Interviewer: A proline sits on a strand in the middle of this site, with a helix and loops nearby. The target is a catechol 2,3-dioxygenase-like lactoylglutathione lyase family enzyme from Betaproteobacteria.

Its sequence is: MACQAFRSRSETKLTLQTPLQLQFSHIGLYVTDLARMAGFYKRALRFTQTDAGDLGPVQLVFLSRDPSEHHQLVLATGRPADMAFNVVNQLSFRVPDVATLRAFHDRLLAEGASEMLPVTHGNAVSVYCRDPEGNRLELFMDTPWYCEQPLREPIDLAQSDEAILAQAEAIAKRFPKFMSRAQWQAEVTRRMQEDQHG

The starting 84-residue minibinder is: MNPRAERFLKAAKRLIERYEKFLEERADDEESKEFLERFKRNAESYLEFFREEAKNGDGPSAEQLYKAMRYDLRSLVRLFRRRR

What kind of evidence do we have?

Designer: Every structure and binding effect here is computed rather than measured. In the starting model, the binder's second and third helices lie around that proline, the target's Pro118.

Interviewer: In helix 2, the binder's Ser45 rests against target Glu115. Does p.Ser45Thr weaken the interaction?

Designer: No, the predicted interaction tightens, and this becomes the baseline. Thr45 keeps that contact and also reaches target Leu117, probably because its extra methyl group offers more nonpolar surface.

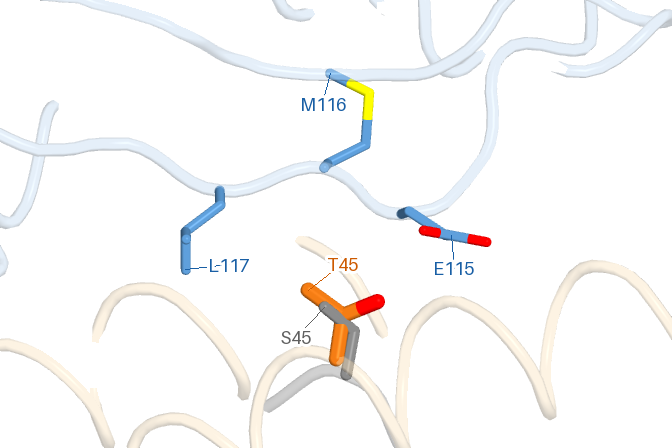
The p.Ser45Thr site near Glu115 and Leu117, with the old side chain gray, the new one orange and target residues blue. In every panel, a dashed line is a polar contact in that particular model; some don't hold up in repeat predictions, and the text doesn't count them.

Interviewer: Binder Glu52 forms a salt bridge with target Arg152, and Ala68, in helix 3, touches target Pro118. Before I order p.Glu52Tyr/p.Ala68Asn, does it bind better or worse?

Designer: Far worse, by prediction, so the baseline stands. No reliable bound arrangement emerges. Losing the charge pair or crowding the proline could each contribute.

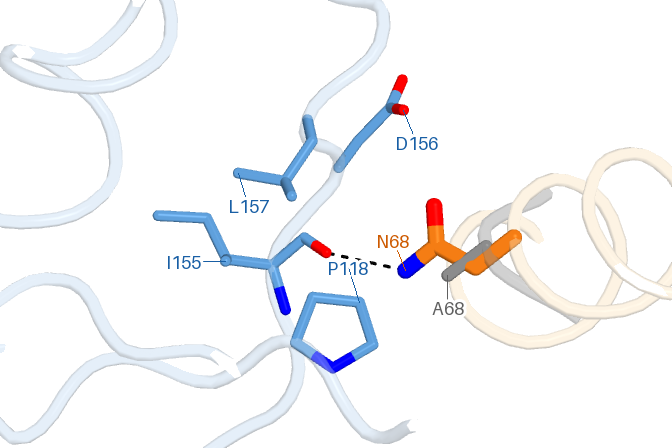
The p.Ala68Asn site with target Pro118, Ile155 and Asp156.

Interviewer: Binder Asn42 hydrogen-bonds to the target backbone at Glu115 and Met116, while Phe49 lies against target Leu117, Val119, Arg152 and Pro154. With p.Asn42Thr/p.Phe49Glu, would the binder hold on more firmly?

Designer: Yes, more firmly in the model, and both substitutions carry forward. Thr42 keeps the bond to Glu115, and Glu49 forms a salt bridge with Arg152 while still touching Leu117. An acid plausibly suits that arginine better than a ring does, though neither change is isolated.

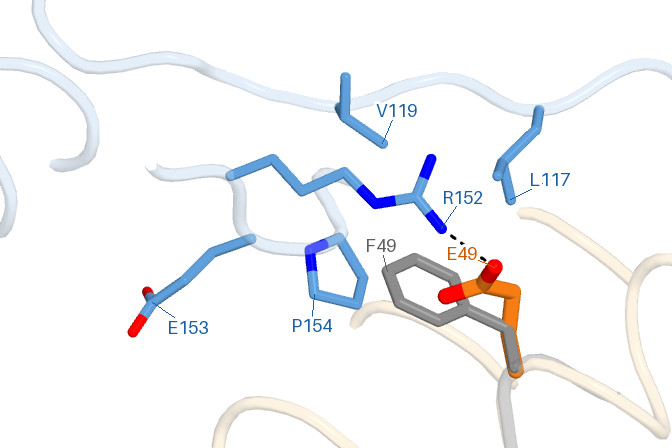
The p.Phe49Glu site with target Leu117, Val119 and Arg152.

Interviewer: Binder Phe39 has no lasting target contact. Gln64 hydrogen-bonds to target Gln159 and the Asp156 backbone, and Asp72 bonds to target His105 and touches Leu109. How would you classify binding after p.Phe39Tyr/p.Gln64Asn/p.Asp72Val?

Designer: Increased, as computed, so all three join the baseline. Tyr39 stays out of the interface, Asn64 hydrogen-bonds to target Glu153 and meets Pro154, and Val72 settles against target Met116 and Pro118. Replacing a charge beside those nonpolar residues may help, but the credit belongs to the set.

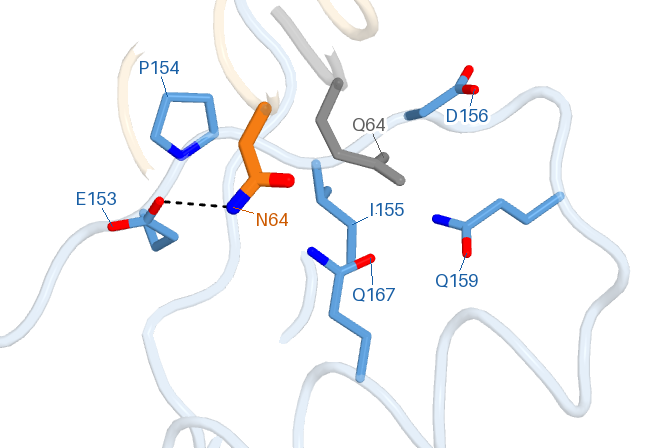
The p.Gln64Asn site with target Glu153, Pro154, Asp156 and Gln159.

Interviewer: Binder Arg41 only grazes target Ser114 and Glu115, whereas Tyr71 lies against target His105, Leu157 and Ala158. With p.Arg41Gln/p.Tyr71Leu, would the complex be more or less stable?

Designer: Much less stable in the prediction, so neither is kept. Gln41 remains peripheral, while Leu71 retains Leu157 and Ala158 but loses His105. The aromatic ring may be needed to span the target's helix and loop.

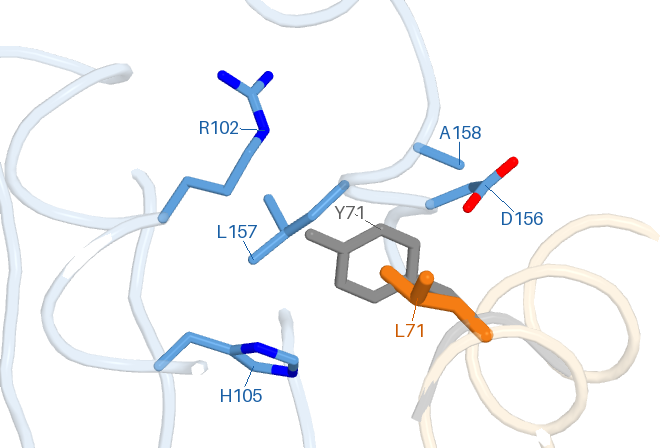
The p.Tyr71Leu site with target His105, Leu157 and Ala158.

Interviewer: Binder Tyr46 hydrogen-bonds to the target's Met116 backbone and leans on Leu117. Hypothetically, would p.Tyr46His make binding worse or better?

Designer: Neither, according to the model, and Tyr46 stays. His46 preserves the backbone bond but gives up Leu117, which binder Leu65 now touches. This suggests that another polar ring can do the same job.

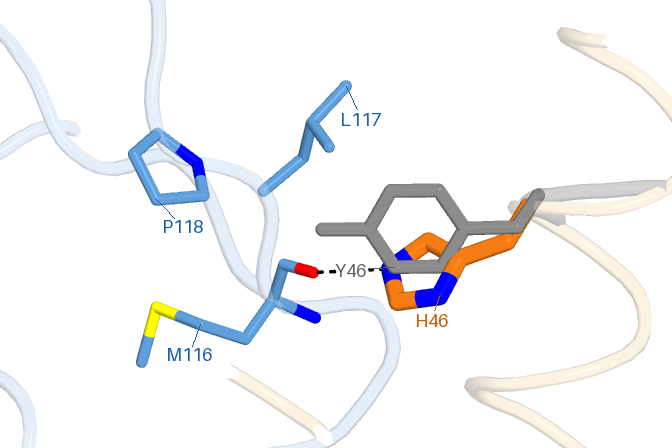
The p.Tyr46His site with target Met116, Leu117 and Pro118.

Interviewer: Binder Arg38 hydrogen-bonds to the target's Leu109 backbone and covers Gly112. Does changing it together with that same tyrosine, as p.Arg38Ser/p.Tyr46Leu, weaken the interaction?

Designer: Yes, the predicted interaction weakens, and the baseline holds. Ser38 merely brushes target Gly112 and Ala113, and Leu46 hardly reaches target Met116 and Leu117. Both backbone bonds disappear, presumably because serine is too short and leucine's side chain cannot hydrogen-bond.

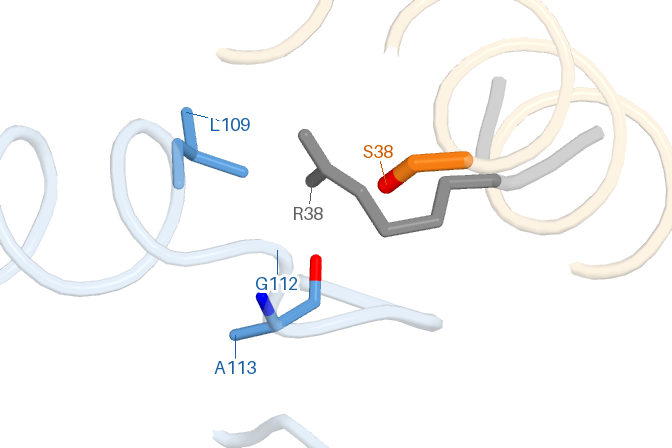
The p.Arg38Ser site with target Leu109, Gly112 and Ala113.

Interviewer: Binder Arg41 skims target Ser114 and Glu115, Ala68 lightly meets the target around Pro118 and Ile155, and Leu79 rests on target Leu109 and Ala110. If I order p.Arg41Lys/p.Ala68Ser/p.Leu79Ile, should I expect better or worse binding?

Designer: Expect about the same, so the variant is not adopted. Lys41 remains marginal, Ser68 hydrogen-bonds to the backbone at Pro118 and Ile155, and Ile79 adds target Asp106. Losses elsewhere, including binder Asn64's bond to target Glu153, may offset those additions.

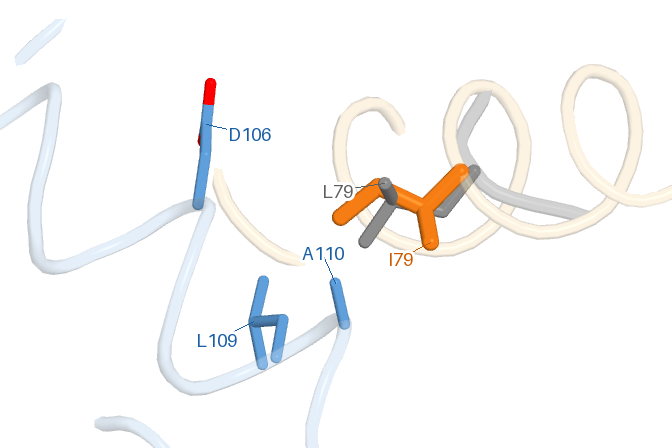
The p.Leu79Ile site with target Asp106, Leu109 and Ala110.

Interviewer: Binder Ala68 sits just within reach of target Pro118, Pro154, Ile155 and Asp156. Would p.Ala68Asn alone give a firmer hold?

Designer: No, the modelled hold is far weaker, and alanine stays. Asn68 presses on Pro118, while binder Val72 loses that proline, Tyr71 loses target Leu157, and Asn64 loses its bond to target Glu153. A larger polar group here seems to unseat its neighbors along helix 3.

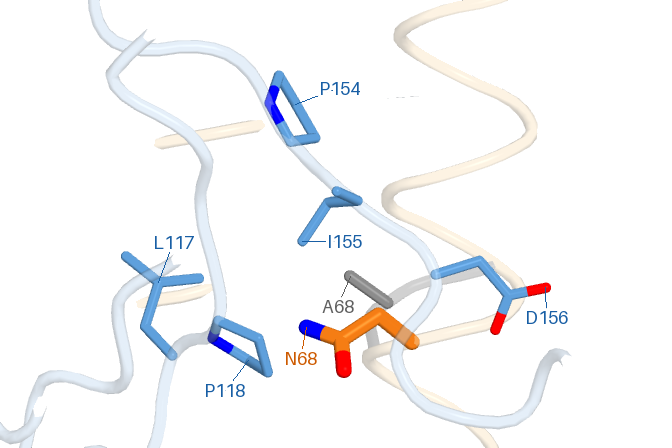
The p.Ala68Asn site with target Pro118, Pro154 and Ile155.

Interviewer: How would you classify p.Tyr46Val/p.Ala68Leu/p.Tyr71Phe? It alters that alanine, the tyrosine bonded to target Met116, and the tyrosine against target His105.

Designer: Predicted binding is sharply decreased, and nothing carries forward. The binder cannot be placed with confidence, so there are no new contacts to interpret. Crowding at 68 and a missing hydrogen bond at 46 are plausible causes, and phenylalanine's own effect is unknown.

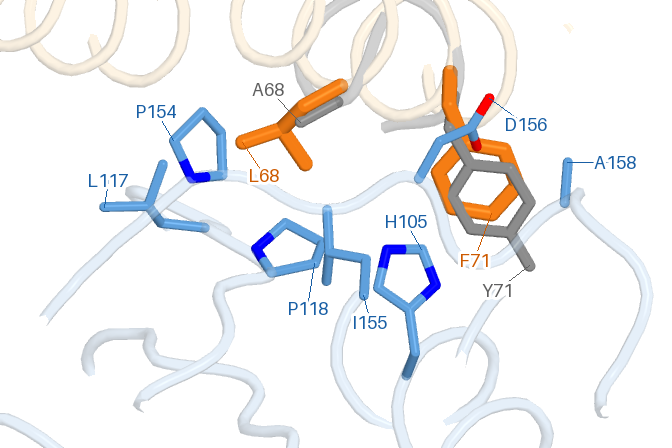
The p.Ala68Leu/p.Tyr71Phe sites with target His105, Pro118 and Ala158.

Interviewer: Binder Thr42 touches target Glu115 and bonds to its backbone, and Lys67 lies against target Asp156. If p.Thr42Lys/p.Lys67Asn goes in, is the complex more or less stable?

Designer: Far less stable, as computed, leaving the baseline unchanged. Again there is no trustworthy arrangement. Lysine may be too long for the close approach at 42, and Asn67 removes a positive charge beside an acid, but both explanations are conjecture.

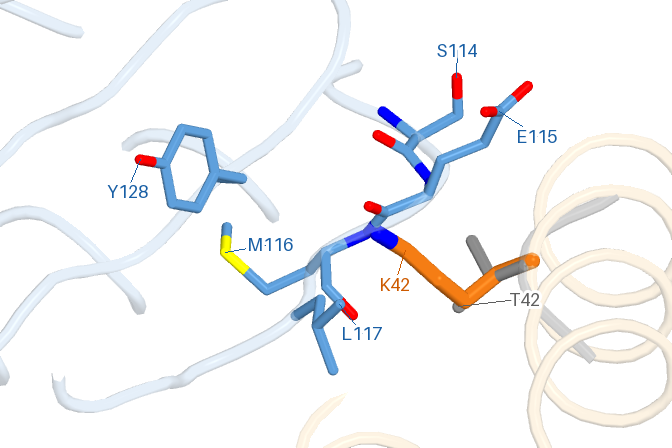
The p.Thr42Lys site, overlaid on the baseline pose, with target Ser114, Glu115 and Met116.

Interviewer: Back at binder Ala68, with its light touch on target Pro118 and the nearby loop, would p.Ala68Val make binding worse or better?

Designer: Worse in the prediction, so it is dropped. Val68 contacts target Pro118, Pro154, Ile155 and Asp156, yet binder Ser61 and Asn64 both lose their bonds to target Glu153. The branched side chain probably acts as a wedge, gaining local contact at the expense of the wider fit.

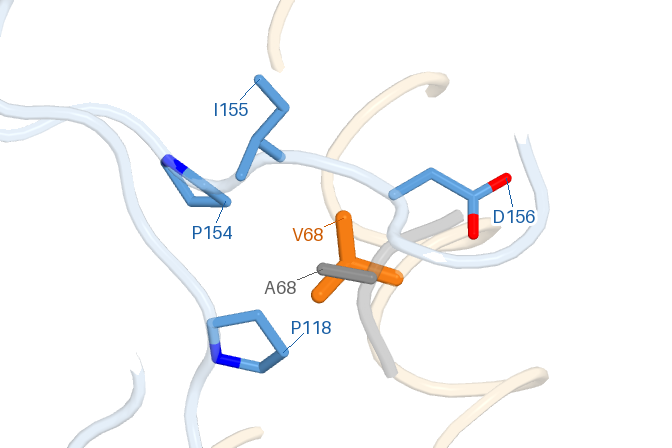
The p.Ala68Val site with target Pro118, Pro154, Ile155 and Asp156.

Interviewer: Binder Arg41 grazes target Glu115, Glu49 pairs with target Arg152, and Lys67 meets target Asp156. Does p.Arg41Glu/p.Glu49Val/p.Lys67Glu weaken the interaction?

Designer: Yes, it greatly weakens the modelled interaction, and the baseline remains. Glu41 and Val49 make no sustained contact, and Glu67 puts a negative charge next to Asp156. The lost salt bridge and the new repulsion likely add up.

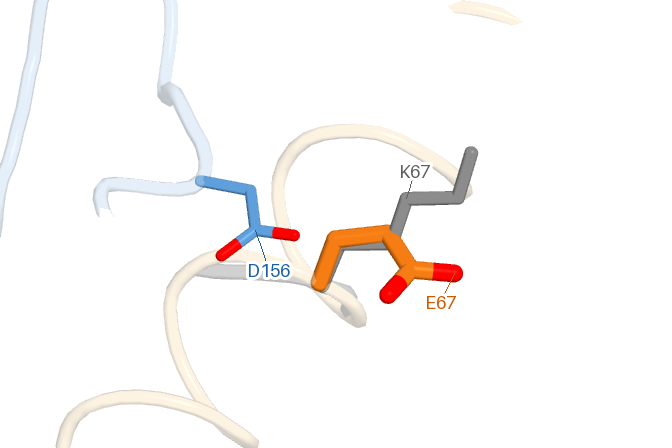
The p.Lys67Glu site with target Asp156.

Interviewer: Binder Leu65 sits against target Pro154. I'm weighing an order for p.Leu65Tyr. Does it bind better or worse?

Designer: Worse; predicted binding drops, and leucine stays. Tyr65 touches target Leu117 as well as Pro154, but binder Glu49 loses its salt bridge to target Arg152. The bulkier ring may disturb that pairing.

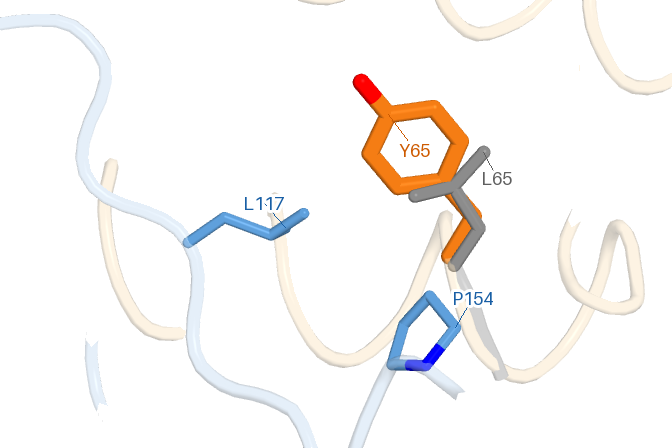
The p.Leu65Tyr site with target Leu117 and Pro154.

Interviewer: Binder Thr45 touches target Glu115, Tyr46 bonds to target Met116, and Val72 nestles against target Met116 and Pro118. Would p.Thr45Lys/p.Tyr46Glu/p.Val72Tyr hold on more firmly?

Designer: No, far less firmly by prediction, and none is retained. Without a dependable pose, contacts cannot explain it. Charged Glu46 could not donate the backbone hydrogen bond, and Tyr72 may be too large for valine's space.

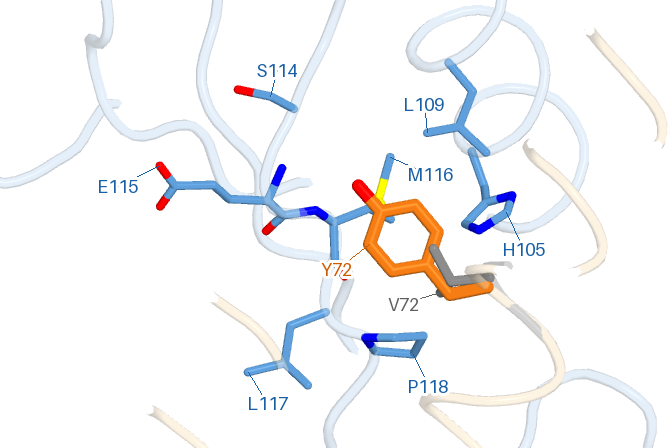
The p.Val72Tyr site with target His105, Met116 and Pro118.

Interviewer: Binder Arg38 bonds to the target's Leu109 backbone, and Ser75 only skims target His105, Asp106 and Leu109. Is binding increased, decreased or unchanged with p.Arg38Met/p.Ser75Leu?

Designer: Greatly decreased in the model, so both are discarded. Met38 touches target Ser114 without making the backbone bond, and Leu75 presses on Asp106 and Leu109. Binder Asn64 also loses target Glu153 and Pro154. The missing bond, the added bulk or both may shift the binder.

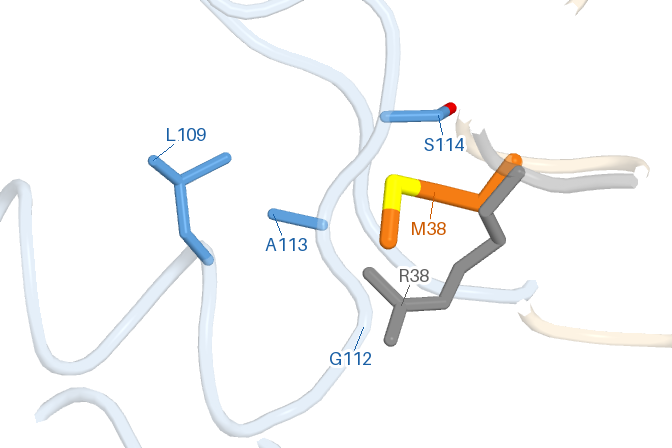
The p.Arg38Met site with target Leu109, Gly112 and Ser114.

Interviewer: Which design comes out best overall?

Designer: The one carrying p.Phe39Tyr/p.Asn42Thr/p.Ser45Thr/p.Phe49Glu/p.Gln64Asn/p.Asp72Val. It is predicted to bind far better than the start, with a confidently modelled interface.

Its sequence is: MNPRAERFLKAAKRLIERYEKFLEERADDEESKEFLERYKRTAETYLEEFREEAKNGDGPSAENLYKAMRYVLRSLVRLFRRRR

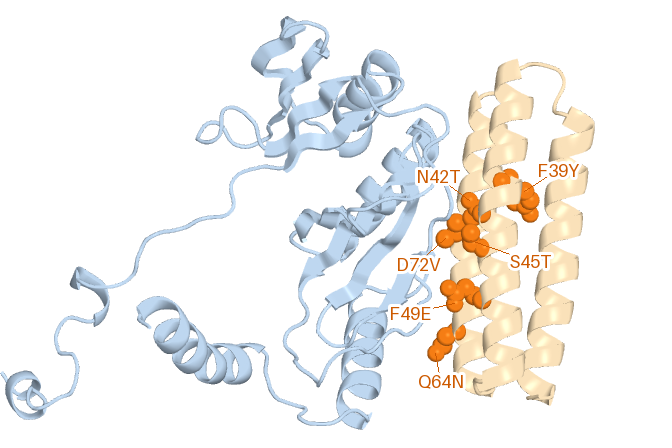
The whole final complex, with the target pale blue, the binder pale orange and side chains that differ from the start as orange spheres.

Interviewer: So what does this target want from a binder?

Designer: On helix 2, the predictions favor side chains that hydrogen-bond to the target's backbone: Arg38 to Leu109, Thr42 to Glu115, and tyrosine or histidine at 46 to Met116. Threonine is preferred over serine at binder position 45, and Glu49 supplies a partner for target Arg152.

On helix 3, they favor polar Ser61 and Asn64 beside target Glu153, Lys67 beside target Asp156, and Tyr71 against target His105. Moderately sized nonpolar residues complete the surface: Leu65 on target Pro154, Val72 on target Met116 and Pro118, and Leu76 and Leu79 on target Leu109. Several of these preferences rest on combined substitutions or on contacts alone.

The clearest predicted limit is size. Binder position 68, facing target Pro118, does best with alanine or perhaps serine, and tyrosine appears too bulky at 65. The predictions also argue against combinations that remove the backbone hydrogen bonds or put an acid beside target Asp156.